# A nanobody against an endo-beta-N-acetylglucosamidase-like domain protein

The starting design is a 123-residue nanobody that meets its target with all three CDR loops and one face of its framework. The target is a mannosyl-glycoprotein endo-beta-N-acetylglucosamidase-like domain-containing protein from Gammaproteobacteria, possibly a single domain of it. All structures and binding effects described here are computed, not measured.

Target sequence: MTISNPAARDLTANIAVLSDKSVALMHQRKMSDKDVETFQNILQKVQQASDPKTALRSLSADELDVVRQAHSLAEPINISVLSDEGAANLLTAPGHTRDLNNDGLTTIGEGNMFTFPPDNAPASFKAAWEEASDGLSIMDIPTHMIFAVGLANIGREPGDPNWVNPYASADYDYGAAVSEIIESVEYQYNHSMISFEQYQKNMSFYNKLTDAMA

Starting design: QVQLVESGGGMVQPGGSLRLSCAASGFIFSNSIMHWVRRAPGKGPEWVSTISEEGDETYYADSVKGRFTISRDNAKNTLYLQMNSLKPEDTALYYCAKLEIDGFTGSIGVAYWGQGTQVTVSS

Numbering is sequential along each chain and follows no antibody scheme. In the binder's CDR1, Ile28 rests against target Ser72 and Leu73. The binder's Glu54, Glu100 and Asp102 form salt bridges with target Lys30, Arg29 and Lys21, respectively. The end of CDR3 lies along a target strand containing Met113 and Phe114, while framework residues Trp47, Tyr95 and Trp113 cover hydrophobic target side chains.

## CDR3, from the target strand to Lys21

The first mutant, valine 110 to lysine, is predicted to bind worse than the starting design. The valine lies against target Met113 and Phe114, whereas the lysine mutant cannot be placed reliably. A charge is probably unwelcome among these nonpolar side chains, and the mutation is dropped.

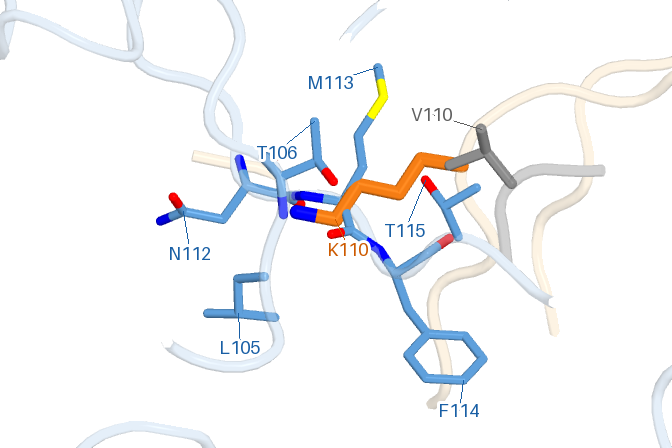
Valine 110 to lysine, overlaid on the earlier pose near target Met113 and Phe114, with the old side chain gray, the new one orange and target residues blue. In every panel, a dashed line is a polar contact in that particular model; a bond that most other predictions lack is treated as absent in the text.

Changing phenylalanine 104 to aspartate improves predicted binding. The ring only grazes target Lys21 and Ala24, but the aspartate hydrogen-bonds to target Ser19 and His96 and sits against Lys21 and His96. A small acid plausibly suits this polar, partly basic patch.

Elsewhere, binder Gly26 and Ile28 gain backbone hydrogen bonds to target Ala74 and Ser72, and binder Leu99 reaches target Ile138, although binder Tyr112 loses its bond to the backbone of target Asn112. This mutant becomes the best design so far.

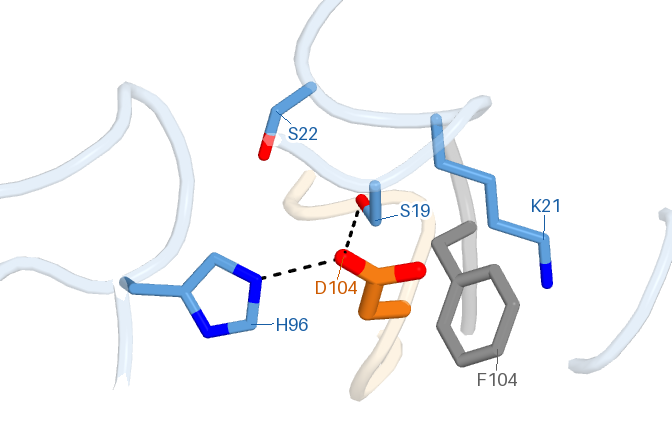
Phenylalanine 104 to aspartate, with the binders overlaid beside target Ser19, Lys21 and His96.

Next door, glycine 103 to threonine ranks worse than the best design so far. The glycine backbone hydrogen-bonds to target Lys21, while threonine simply leans on that residue. New contacts elsewhere are mixed, and one brings binder Asp62 near the like charge of target Glu197. The loop may need glycine's flexibility to present its backbone, and glycine stays.

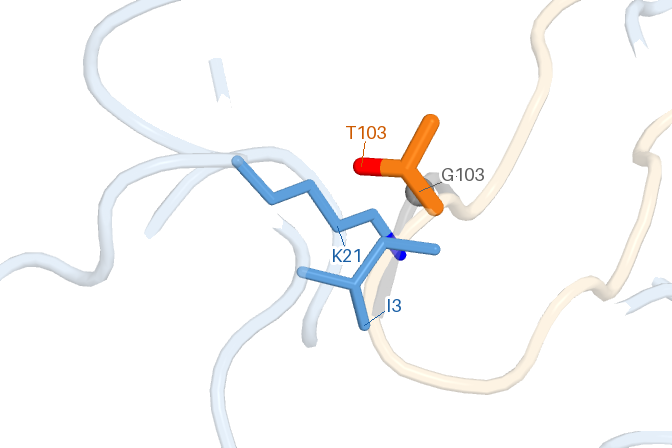
Glycine 103 to threonine, with target Ile3 and Lys21.

## CDR1 and the target loop around Ser72

With isoleucine 28 changed to histidine, the design is predicted to bind far worse. Isoleucine fits against target Ser72 and Leu73 and shares a backbone hydrogen bond with Ser72, but the mutant has no dependable modelled position. A flat, polar ring seems a poor substitute for the branched hydrocarbon, which is retained.

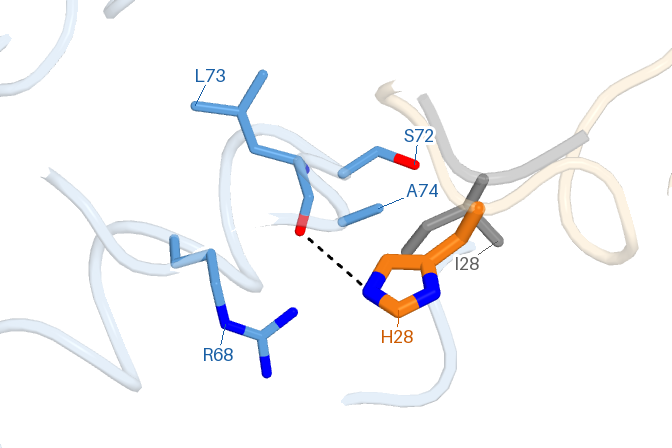
Isoleucine 28 to histidine, with target Arg68, Ser72, Leu73 and Ala74.

Phenylalanine 27 to glutamine leaves predicted binding essentially unchanged. Either side chain only brushes target Ser72, Leu73 and Ala74, which suggests that the ring adds little to the interface. Binder Asp104 loses its bond to target Ser19, and binder Trp113 its contact with target Phe114, at no evident cost. The glutamine is not carried forward.

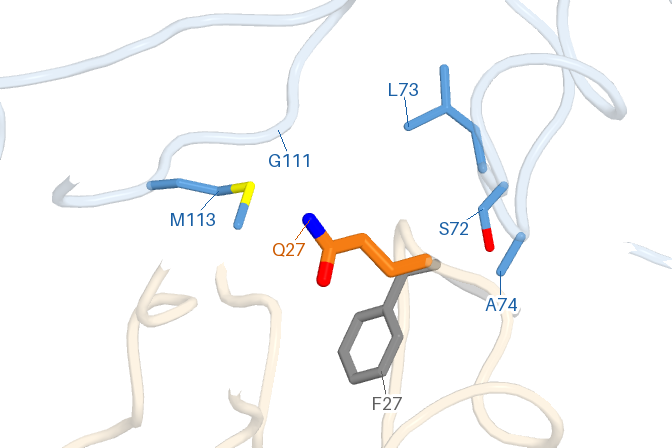
Phenylalanine 27 to glutamine, with target Ser72, Leu73, Ala74 and Met113.

## The CDR3 surface and the salt bridges

Leucine 99 to arginine ranks about the same as the best design so far. Leucine touches target Ile138 and Phe147; arginine gives up Phe147 but stays against Ile138 and hydrogen-bonds to its backbone. Its long aliphatic stem may partly stand in for leucine. Contacts elsewhere are both gained and lost, and leucine remains.

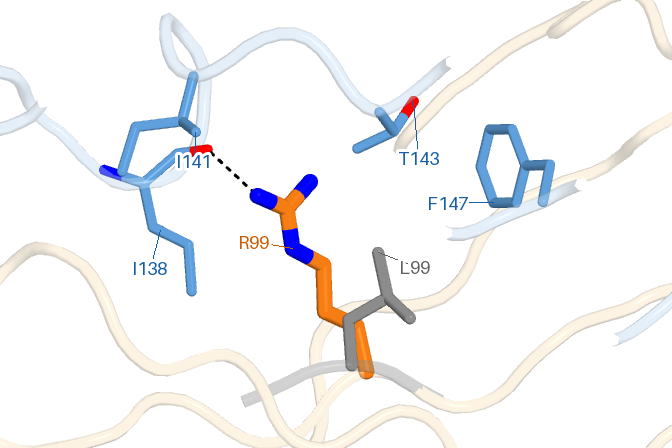
Leucine 99 to arginine, with target Ile138, Ile141 and Phe147.

Predicted binding is reduced when threonine 105 is changed to leucine. Both residues make only glancing contact near target Glu130 and Ser133, so the local contacts explain little. However, the backbone hydrogen bonds from binder Gly26 to target Ala74 and from binder Gly103 to target Lys21 disappear, hinting that the loops sit less well. Threonine is kept.

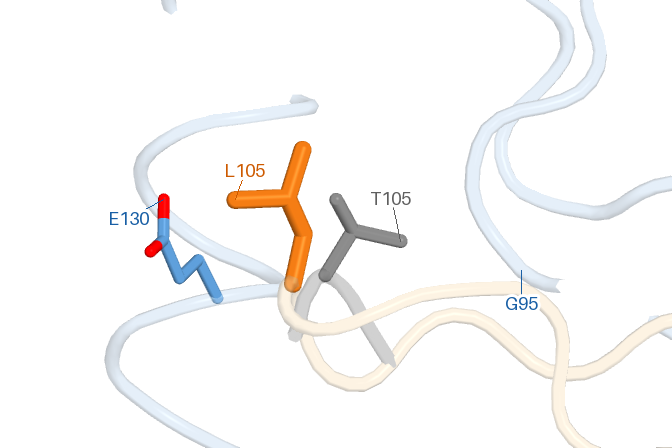
Threonine 105 to leucine, with target Gly95 and Glu130.

In CDR2, the charge reversal glutamate 54 to arginine makes no clear difference to predicted binding. The salt bridge to target Lys30 is lost and the arginine finds no lasting partner, while binder Asn31 gains a hydrogen bond to target Ser72. Either the bridge is worth little or the new bond offsets it. The design keeps glutamate.

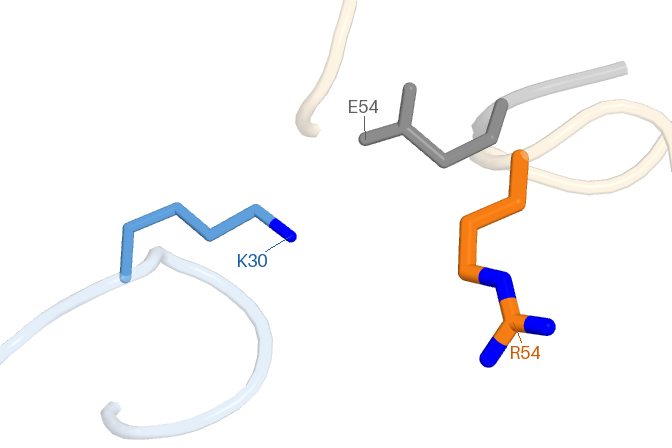
Glutamate 54 to arginine, with target Lys30.

A reversal in CDR3, glutamate 100 to lysine, ranks far worse and is discarded. The glutamate pairs with target Arg29 and lies against target Met113, whereas the mutant's placement is uncertain. Lysine would put a positive charge beside the arginine, likely turning attraction into repulsion. Salt bridges in one interface can thus differ greatly in predicted importance.

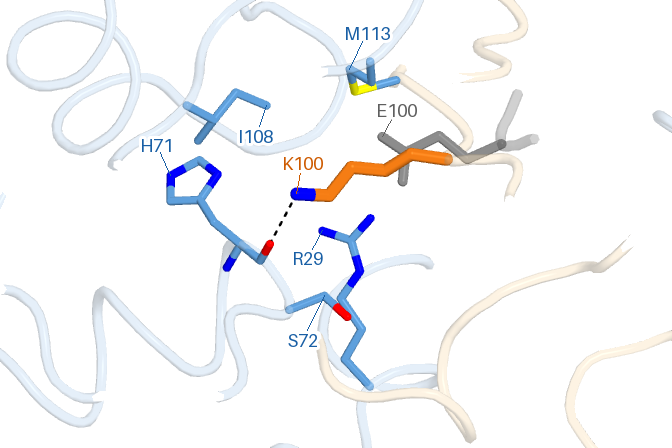
Glutamate 100 to lysine, with target Arg29, Ser72 and Met113.

## CDR1 and CDR3 around the target strand

Serine 32 to phenylalanine, in CDR1, is predicted to bind better. Serine makes no consistent contact, while the ring reaches target Ser72, and neighbouring binder Asn31 hydrogen-bonds to the same residue. Binder Tyr112 also trades contact with target Asn112 for Gly150. The larger side chain probably fills space left open beside the target loop. Phe32 joins Asp104 in the best design so far.

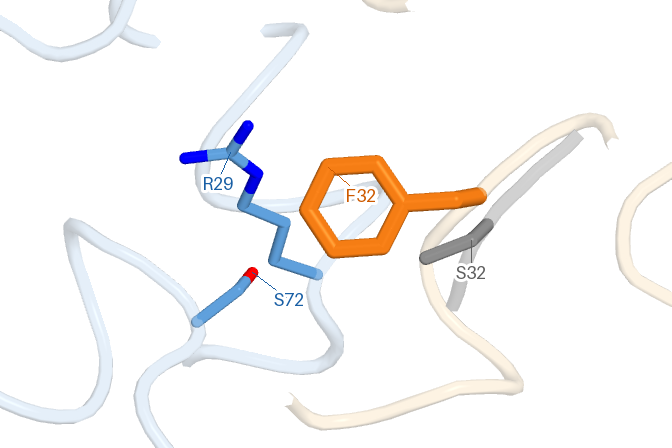
Serine 32 to phenylalanine, with target Arg29 and Ser72.

Glycine 106 to phenylalanine reduces predicted binding. The backbone hydrogen bond to target Trp129 survives, and the ring adds contact with target Glu130 and Ser133, but binder Gly103 loses its bond to target Lys21. These polar neighbours may offer a ring too little to repay disturbing the loop, so glycine stays.

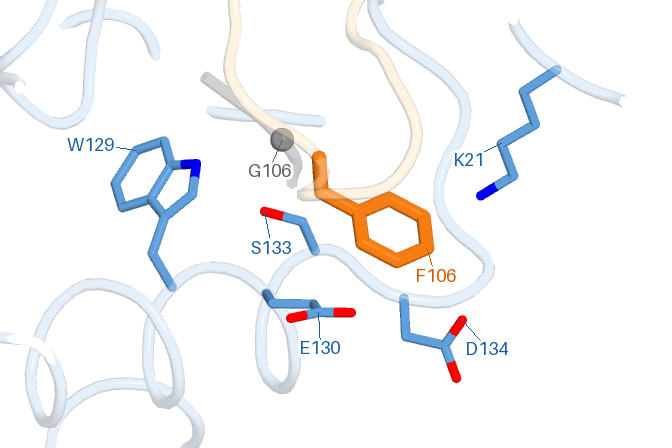
Glycine 106 to phenylalanine, with target Lys21, Trp129, Glu130 and Ser133.

The mutant with valine 110 changed to asparagine ranks better. In the best design so far, the valine touches target Ile146 and Phe147 and shares a backbone hydrogen bond with target Phe114. Asparagine preserves that bond but lies against target Met113, and the whole binder shifts. Its His35 and Val37 now meet target Met145, and its Pro45 meets target Gly150, while contacts with target Met139, Phe147 and Leu151 from binder Ile33, Val37 and Pro45 are lost.

The gain may owe more to this reseating than to the amide itself. Lysine, tried in the starting design, is longer and charged, which may be why it fares differently. Asn110 is carried forward.

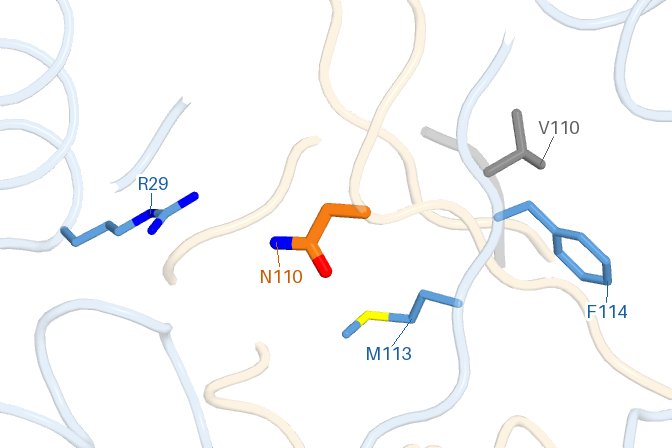
Valine 110 to asparagine, with the binders overlaid beside target Arg29, Met113 and Phe114.

Predicted binding holds about level for serine 107 to threonine. Serine skims target Phe116, Pro117 and Trp129, and threonine makes firmer contact with Pro117. An extra methyl group apparently buries too little surface to matter, and it is not adopted.

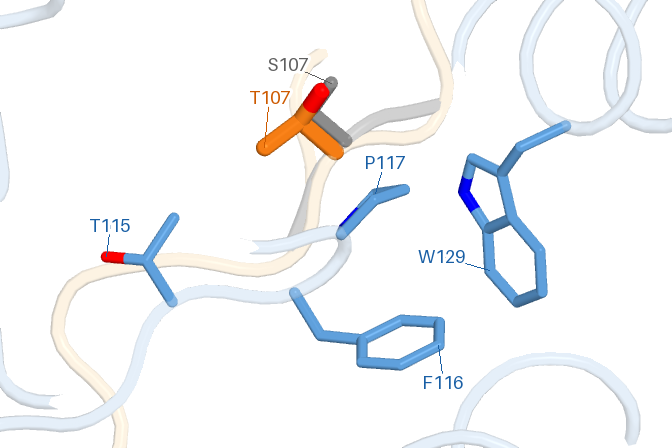
Serine 107 to threonine, with target Phe116, Pro117 and Trp129.

Serine 30 to tyrosine also ranks about the same. The ring lies against target Lys30, which serine scarcely reaches. Binder Gly106 gains a backbone hydrogen bond to target His144, while binder Val37 parts from target Met145. Contact with a flexible lysine may bring little reward, and serine remains.

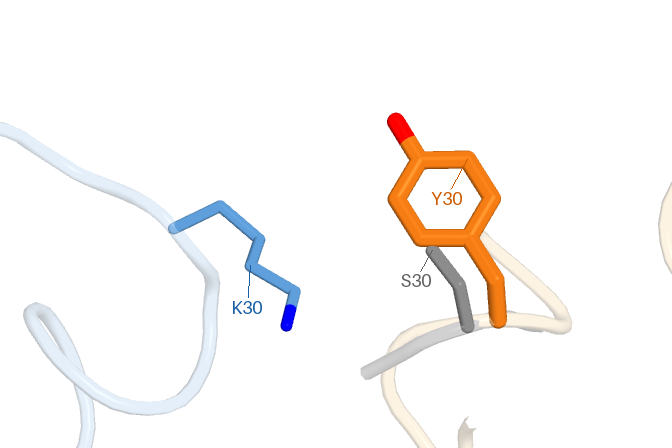
Serine 30 to tyrosine, with target Lys30.

Phenylalanine 27 to arginine is predicted to bind far worse. Where the ring is only lightly engaged with the target loop, arginine presses against target Ser72, Leu73 and Met113. Since neutral glutamine is tolerated in an earlier design, loss of the ring is an unlikely explanation. More plausibly, arginine brings an unpaired charge against a largely nonpolar surface.

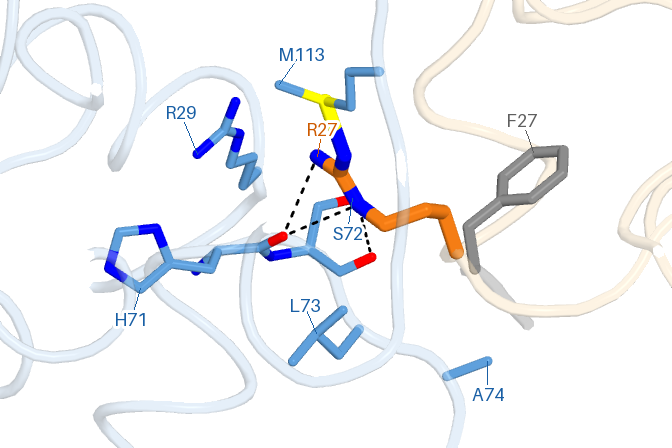
Phenylalanine 27 to arginine, with target Arg29, Ser72, Leu73 and Met113.

## The whole interface

The best design overall combines serine 32 to phenylalanine, phenylalanine 104 to aspartate and valine 110 to asparagine. It ranks far better than the starting design, and its interface is predicted with confidence.

Final design: QVQLVESGGGMVQPGGSLRLSCAASGFIFSNFIMHWVRRAPGKGPEWVSTISEEGDETYYADSVKGRFTISRDNAKNTLYLQMNSLKPEDTALYYCAKLEIDGDTGSIGNAYWGQGTQVTVSS

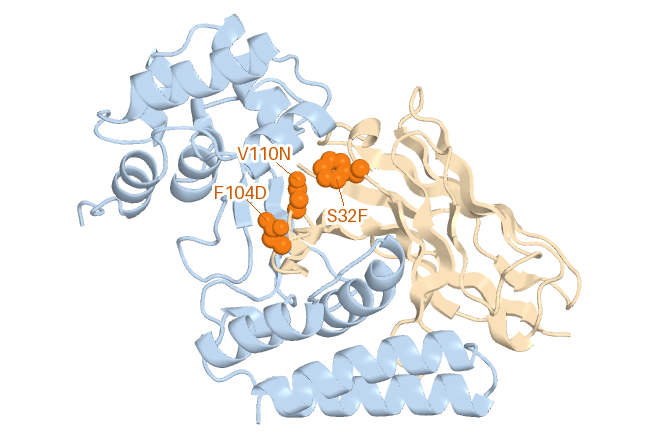
The final complex, with the target pale blue, the binder pale orange and the side chains that differ from the start as orange spheres.

The predictions favor a binder that pairs backbone with backbone: its Gly26 and Ile28 with target Ala74 and Ser72, and its Ile108, Asn110 and Ala111 with the target strand at Phe114 and Phe116. Alongside, nonpolar framework residues, including Val37, Trp47, Tyr95 and Trp113, cover the target's hydrophobic stretch from Pro142 to Ile154.

Among the binder's side chains, they favor a branched hydrophobe at 28, an aromatic ring at 32 and a compact, neutral amide at 110. Acids suit position 100, facing target Arg29, and position 104, although the hydrogen bonds that Asp104 first makes are not among the final design's main contacts. Binder Asp102 still pairs with target Lys21, but no mutant tests it. Positions 30, 54, 99 and 107 accept the substitutions tried without benefit.

The predictions disfavor positive charge at binder positions 27, 100 and 110, histidine at 28, and the bulkier replacements tried for Gly103, Thr105 and Gly106. Against this target, added contact does not appear to repay a misplaced charge or a lost backbone hydrogen bond in the CDR3 turn.